# An antibody Fv against an MSS4 homolog

This site on the guanine nucleotide exchange factor MSS4 homolog from Mandibulata posed a problem of mixed chemistry. Loops bearing carboxylates and amides lay beside exposed aromatic rings, and a binder had to cover the nonpolar surface while compensating polar groups for the water they lost.

The target sequence: MDINNTSIPESDNDEGLIKNGRNALIVRCQRCQSSIIRPGKAVYVLKQHFLPYMKPKTDSNDPAGGEVIPKFWQVDDIYEFENVGFSNTVGSTKYLTCADCEIGPIGIHDTSSKISYVALDRVKYQ

The starting Fv: VH: QVQLVQSGAEVKKPGASVKVSCKASGYDFTFNIFHWVRQAPGQGLEWMGRINANHGKTKYAPRLQDRVTMTRDTSTSTVYMELSSLRSEDTAVYYCARQNKLSLEDELYWGQGTTVTVSS VL: DVVMTQSPLSLPVTLGQPASISCKSSQSIVWLGLGSKLNWFQQRPGQSPRRLIYEASNRASGVPDRFSGSGSGTDFTLKISRVEAEDVGVYYCMQTFDFPFTFGQGTRLEIK

In silico complex, binder last:
Amino acid sequence: MDINNTSIPESDNDEGLIKNGRNALIVRCQRCQSSIIRPGKAVYVLKQHFLPYMKPKTDSNDPAGGEVIPKFWQVDDIYEFENVGFSNTVGSTKYLTCADCEIGPIGIHDTSSKISYVALDRVKYQ
Amino acid sequence: QVQLVQSGAEVKKPGASVKVSCKASGYDFTFNIFHWVRQAPGQGLEWMGRINANHGKTKYAPRLQDRVTMTRDTSTSTVYMELSSLRSEDTAVYYCARQNKLSLEDELYWGQGTTVTVSS
Amino acid sequence: DVVMTQSPLSLPVTLGQPASISCKSSQSIVWLGLGSKLNWFQQRPGQSPRRLIYEASNRASGVPDRFSGSGSGTDFTLKISRVEAEDVGVYYCMQTFDFPFTFGQGTRLEIK
Repeated sequence: MDINNTSIPESDNDEGLIKNGRNALIVRCQRCQSSIIRPGKAVYVLKQHFLPYMKPKTDSNDPAGGEVIPKFWQVDDIYEFENVGFSNTVGSTKYLTCADCEIGPIGIHDTSSKISYVALDRVKYQ
Repeated sequence: QVQLVQSGAEVKKPGASVKVSCKASGYDFTFNIFHWVRQAPGQGLEWMGRINANHGKTKYAPRLQDRVTMTRDTSTSTVYMELSSLRSEDTAVYYCARQNKLSLEDELYWGQGTTVTVSS
Repeated sequence: DVVMTQSPLSLPVTLGQPASISCKSSQSIVWLGLGSKLNWFQQRPGQSPRRLIYEASNRASGVPDRFSGSGSGTDFTLKISRVEAEDVGVYYCMQTFDFPFTFGQGTRLEIK
């Protein structure tokens, strides 16, 4: 019995993105398509993290200005990234940005654990 | 210690081209973005553009876009800025600035500058 | 292009006294959660520029704590709590929110 090898249908947004628990495709910046994570270098994880919206909503005065995101690419070694930048520290975290066009936040880096998380919904794959 | 060493001063005639080099010491060259900034005598700083050393992707200031080309050579850890069709107003000190993309402290280091003089 | 406007352009200061330099952007330069994409640079006479502040308020490594940056959105300030002789030079703000990146005109700080 394949207890640890369960074939589960992915959501429409996740179809083809995950292979053996890792990113099947190059993870790219939504704005400029710069490569962020090469195939197989990140682990798919379910975690709840708040991320500010990248830009203010035009018709909203939302003081929080963000959303809780449940799906991430986990990267354990920052040298596996290609084109990522870091923001200033907020508590034990830094926000991640595209190094080329500086948009973000696309994810979080935990300075105490040294582990990074890139939001699946803040990046593209082609 | 990280250092940027730029090529030496140049004197050019109008209409010529100049190519300034910027050699980065250290071993993480492809994790860096290099900016080029110039300063005419007695004037402020002007951002000219940048190059991502990872894959050579560039972004140029629109008013220089037709005359500037930035390249890199990963085997020598060197970036280049070439400015063509030189005019007297291109007389300036040209700086390269190295941004380490993976620095958690957002490190930025400047080269010593290269003086380019354009005169007839 | 985002226009960065500094004031004053010339700033004579008595040694040991505070100094304050204003920088104003023609549009908001904020990515939410990342703060404002505003940098401050110092250029001493005859030297290359040196970054003092990034993201409006963070001191770069090795910058003395008498330098502080503040502001958000469009209005930014660099403060020097007690001016020292080594602080003579030109100070520039720079936005990295949108291409092309742009500098303010510079503020020349001198000891009077």

All structures and binding outcomes here were computed predictions, not measurements. Numbering runs sequentially along each chain, without an antibody scheme. Each variant made one change to the parent sequence, meaning the best design up to that point.

## CDR-H2 against the polar loops

The first change was heavy-chain N52F, at an asparagine that hydrogen-bonded to target N83 and D100. Carrying it, the modelled complex appeared less stable than with the parent sequence. The phenylalanine rested against target A99, and the Fv shifted. A ring with no donor or acceptor could not replace the amide's bonds, and a new salt bridge from heavy-chain K57 to target D100 apparently did not compensate.

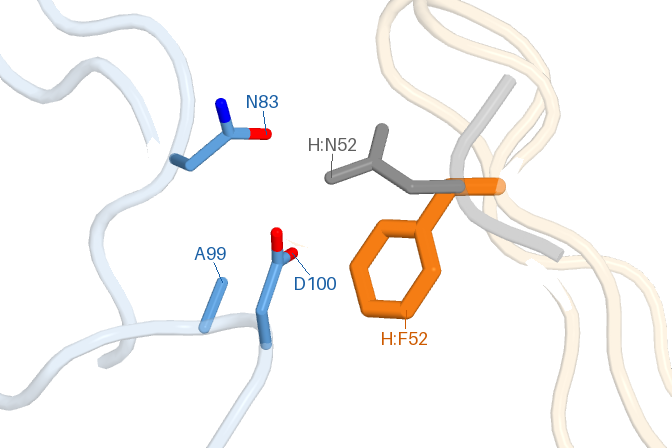
Heavy-chain N52F near target N83, A99 and D100, with the old side chain gray, the new one orange and target residues blue. In every panel, a dashed line is a polar contact in that particular model; the discussion ignores those that don't recur across predictions.

Heavy-chain N54Y replaced an asparagine that only grazed target E82 and N83. With it in place, predicted binding was weaker than for the parent sequence. The tyrosine lay against target E82 and hydrogen-bonded to it, but the backbone of heavy-chain L104 lost its bond to target K94. Accommodating the ring may have cost more than its contacts returned.

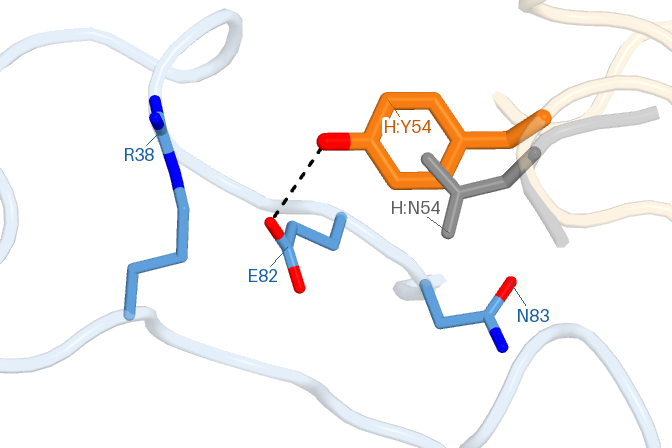
Heavy-chain N54Y with target R38, E82 and N83.

Heavy-chain N52H returned to the asparagine bridging target N83 and D100. When evaluated, the change hurt predicted binding. Histidine kept the bond to D100 but not the one to N83. Both replacements at this position had broken that bridge, which suggested that engaging both partners mattered.

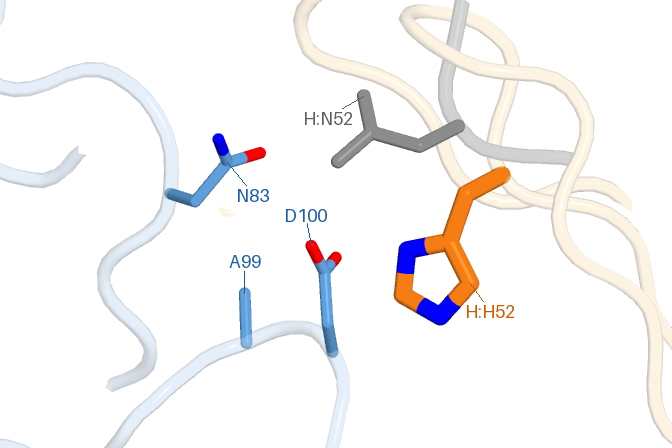
Heavy-chain N52H with target N83, A99 and D100.

## Across the interface, from CDR-L1 to CDR-H2

Light-chain L32F enlarged a leucine that leaned on target Y53. I'd call it neutral for predicted binding, and it was not kept. The phenylalanine met target S60 and P63 instead, plausibly exchanging one modest contact surface for another.

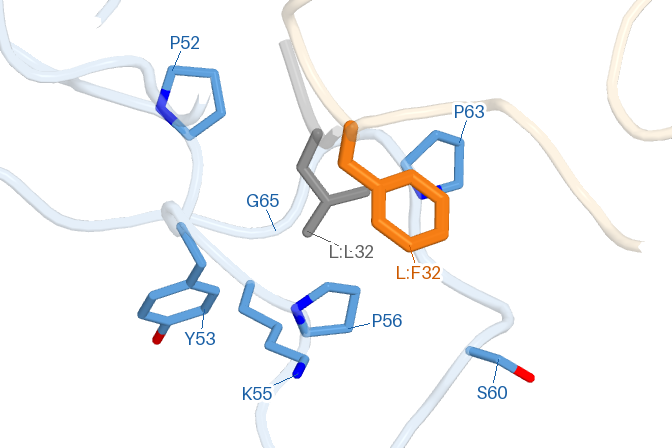
Light-chain L32F with target Y53, S60 and P63.

Heavy-chain H55N altered a histidine in only glancing contact with target S34, N83 and D100. Of the two, parent and variant, the better predicted binder was the variant, which became the parent sequence. The asparagine hydrogen-bonded to target D100. Nearby, heavy-chain N54 bonded to target N83 and heavy-chain K57 settled against D100, although light-chain L34 left target G104 and P105. The smaller amide probably let CDR-H2 fit the polar surface more closely.

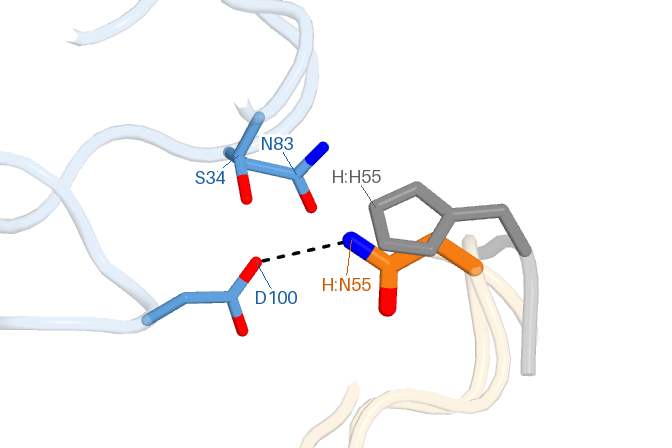
Heavy-chain H55N with target S34, N83 and D100.

Heavy-chain N55R then replaced that asparagine, the new partner of target D100. Carrying it, the Fv was expected to attach far less firmly. The arginine formed a salt bridge with target E82 instead, while heavy-chain N52 and N54 lost their close fit against target D100 and N83, respectively. Like histidine, it seemed too large for this spot, despite a charge that complemented the acids.

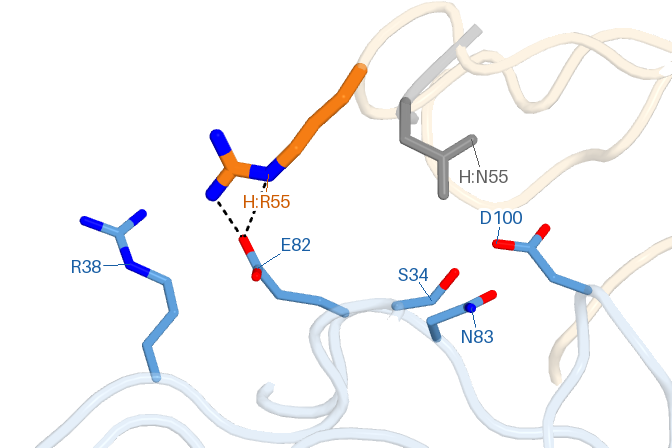
Heavy-chain N55R with target E82, N83 and D100.

## Nonpolar side chains in CDR-H3 and CDR-L1

Heavy-chain L102N put an amide where leucine had rested on target Y79. With this change, the computed complex appeared about as stable as before, and the parent sequence kept its leucine. The asparagine still touched Y79 and added hydrogen bonds to the backbone of target I78 and F81, while heavy-chain K101 lost its bond to target N83. The gains may simply have balanced that loss and the cost of desolvating an amide.

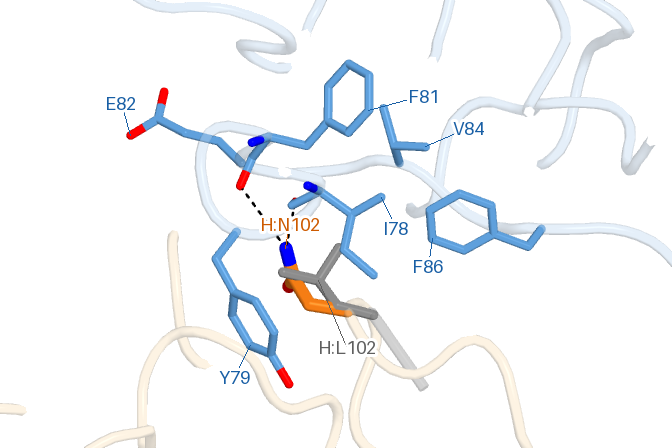
Heavy-chain L102N with target I78, Y79 and F81.

Light-chain W31Y exchanged a tryptophan that lay against target K57, S87 and T97. With tyrosine in place, modelled binding was weaker than for the parent sequence. The new ring touched target P56 instead, and other contacts fell away, including that of light-chain K37 with target K57. The smaller ring probably could not span the surface that the indole had covered.

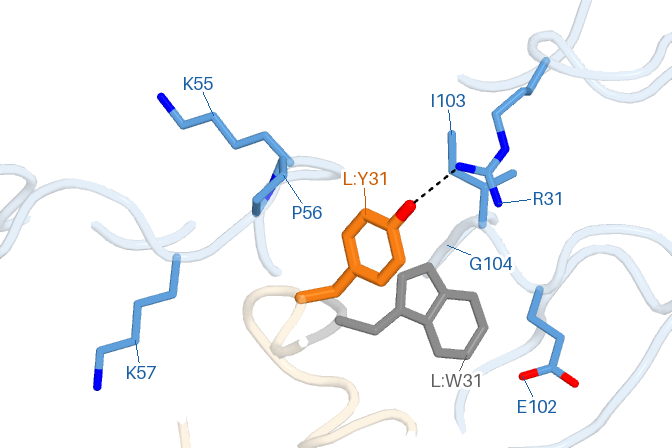
Light-chain W31Y with target K55, P56 and K57, the old binder laid onto the new pose.

## Around target N83

Heavy-chain N54L removed an asparagine that by now sat against target N83 and hydrogen-bonded to it. On the prediction, I'd call this one a loser. The leucine contacted target E82 and could offer N83 no such bond. Taken with the earlier tyrosine, it suggested that a small polar residue suited this position better than a bulkier or greasier one.

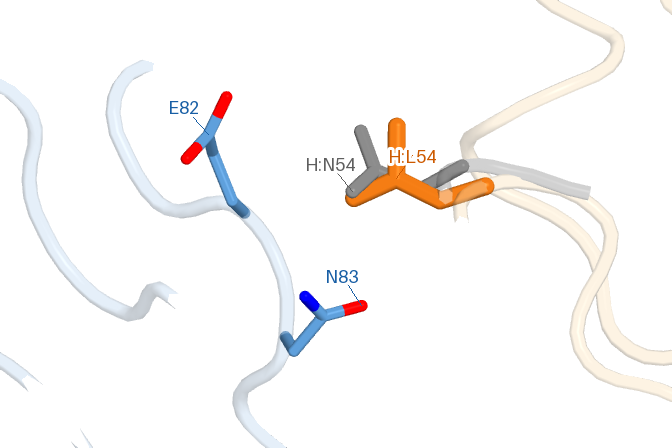
Heavy-chain N54L with target E82 and N83.

Heavy-chain K101Q neutralized a lysine that touched target A99 and donated hydrogen bonds to target N83 and the backbone of E82. Between parent and variant, the better predicted binder was the parent sequence, by a wide margin. Glutamine stayed against A99 and made a main-chain bond with target F86, but the lysine's bonds vanished, the Fv moved, and heavy-chain N52 and N54 also let go of N83. I inferred that the long, charged side chain had helped organize this whole network.

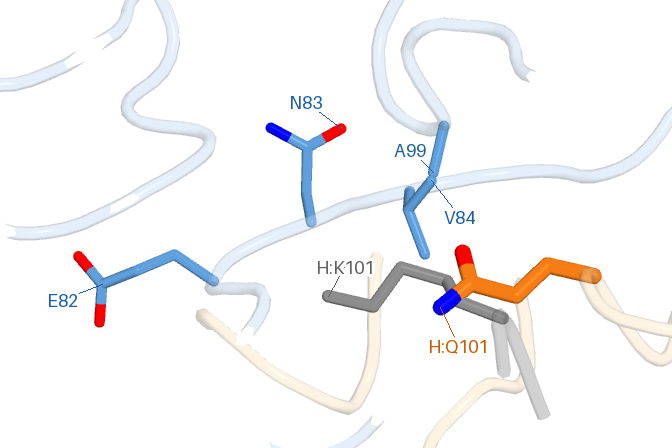
Heavy-chain K101Q with target E82, N83, V84 and A99.

## CDR-L1 along target K57 to P63

Light-chain K37Q changed a lysine that had paired with target E102 in the starting design but now lay against target K57. Carrying it, the Fv was predicted to attach more firmly, and this variant became the parent sequence. Glutamine kept the contact with K57 and added a hydrogen bond to it. Replacing a like charge with an acceptor probably outweighed the loss of a salt bridge from heavy-chain R50 to target E102 and a bond from light-chain N58 to target N88.

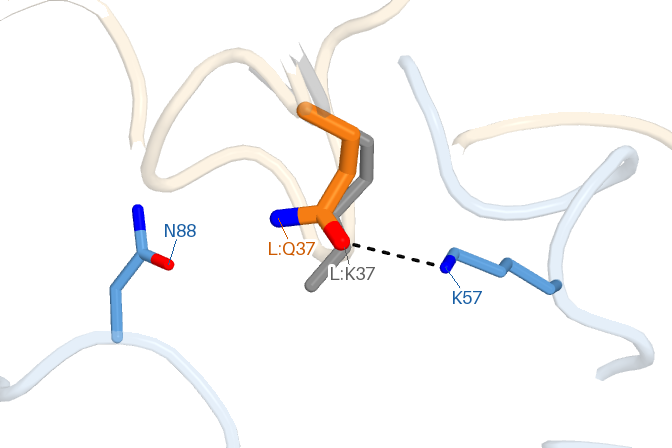
Light-chain K37Q with target K57 and N88.

Light-chain G33E added an acidic side chain to a glycine that just brushed target S60, N61 and P63. The resulting Fv was expected to hold the target less firmly. The glutamate made only marginal contact with target D62, so it may have brought like charges together without earning a bond of its own.

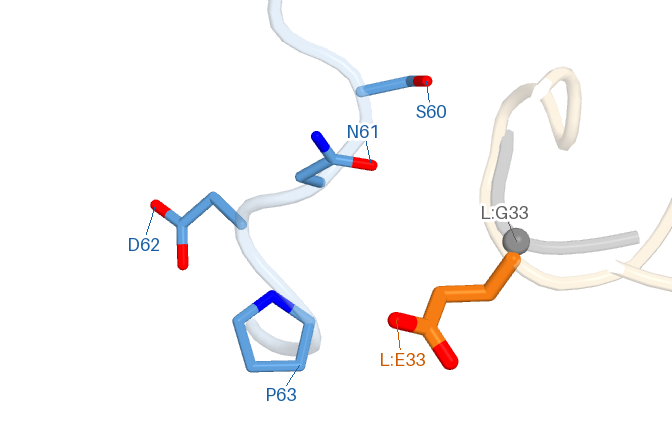
Light-chain G33E with target S60, N61, D62 and P63.

Light-chain G33R placed the opposite charge at the same glycine, beside target S60, N61 and P63. The modelled complex appeared less stable than with the parent sequence. Arginine did hydrogen-bond to the backbone of target P63, so the contacts did not explain the result. Since both charges fared worse, glycine's small size or backbone freedom may have been what counted.

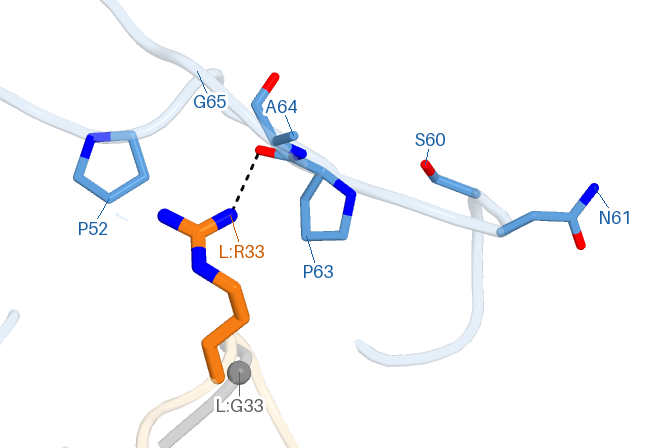
Light-chain G33R with target S60, N61 and P63.

Light-chain W31Y was tried again, now alongside light-chain Q37, with the tryptophan still lying across target K57, S87 and T97. With it in place, predicted binding was far weaker than for the parent sequence. Tyrosine touched K57 and bonded to its backbone, but gave up S87 and T97. The Fv shifted, Q37 lost its bond to K57, and light-chain L32 and L34 parted from target Y95 and V90, respectively. The indole seemed to position the surrounding loop, which might explain the greater cost once the glutamine's bond was at stake.

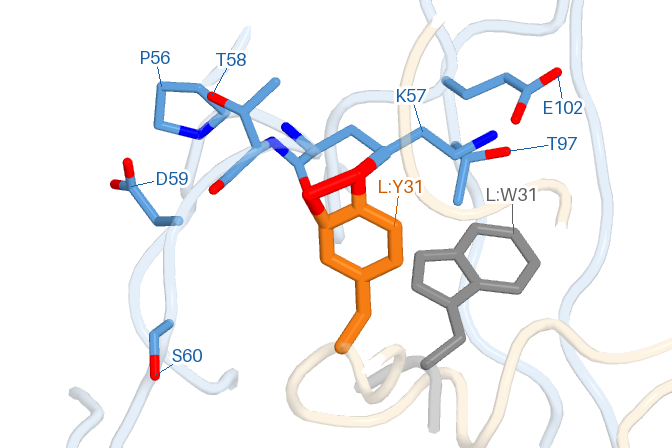
Light-chain W31Y with target P56, K57, T58 and T97.

## The interface as a whole

The best design carried heavy-chain H55N and light-chain K37Q. It was predicted to bind far better than the start, with a confidently modelled interface.

Its sequence: VH: QVQLVQSGAEVKKPGASVKVSCKASGYDFTFNIFHWVRQAPGQGLEWMGRINANNGKTKYAPRLQDRVTMTRDTSTSTVYMELSSLRSEDTAVYYCARQNKLSLEDELYWGQGTTVTVSS VL: DVVMTQSPLSLPVTLGQPASISCKSSQSIVWLGLGSQLNWFQQRPGQSPRRLIYEASNRASGVPDRFSGSGSGTDFTLKISRVEAEDVGVYYCMQTFDFPFTFGQGTRLEIK

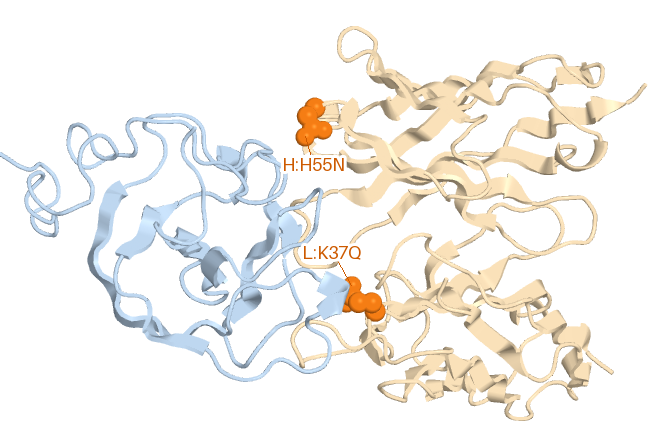
The final complex, with the target pale blue, the binder pale orange and the side chains of heavy-chain H55N and light-chain K37Q as orange spheres.

Against target N83 and D100, the predictions favored compact amides at heavy-chain 52, 54 and 55, together with a lysine at heavy-chain 101 reaching N83 and the backbone of target E82. Around target K57, they favored tryptophan at light-chain 31 and a neutral hydrogen-bond acceptor at light-chain 37, with glycine retained at light-chain 33.

Heavy-chain F31, L102 and L104 covered the nonpolar patch of target I78, Y79 and F86. Of these, only L102 was varied, and it tolerated asparagine, much as light-chain L32 tolerated phenylalanine.

The predictions argued against rings, leucine or arginine where they were tried among the CDR-H2 asparagines, against glutamine for heavy-chain K101, and against a smaller ring at light-chain 31 or a long charged residue at light-chain 33. A new hydrogen bond or salt bridge tended to count for little when neighboring contacts were lost along with it.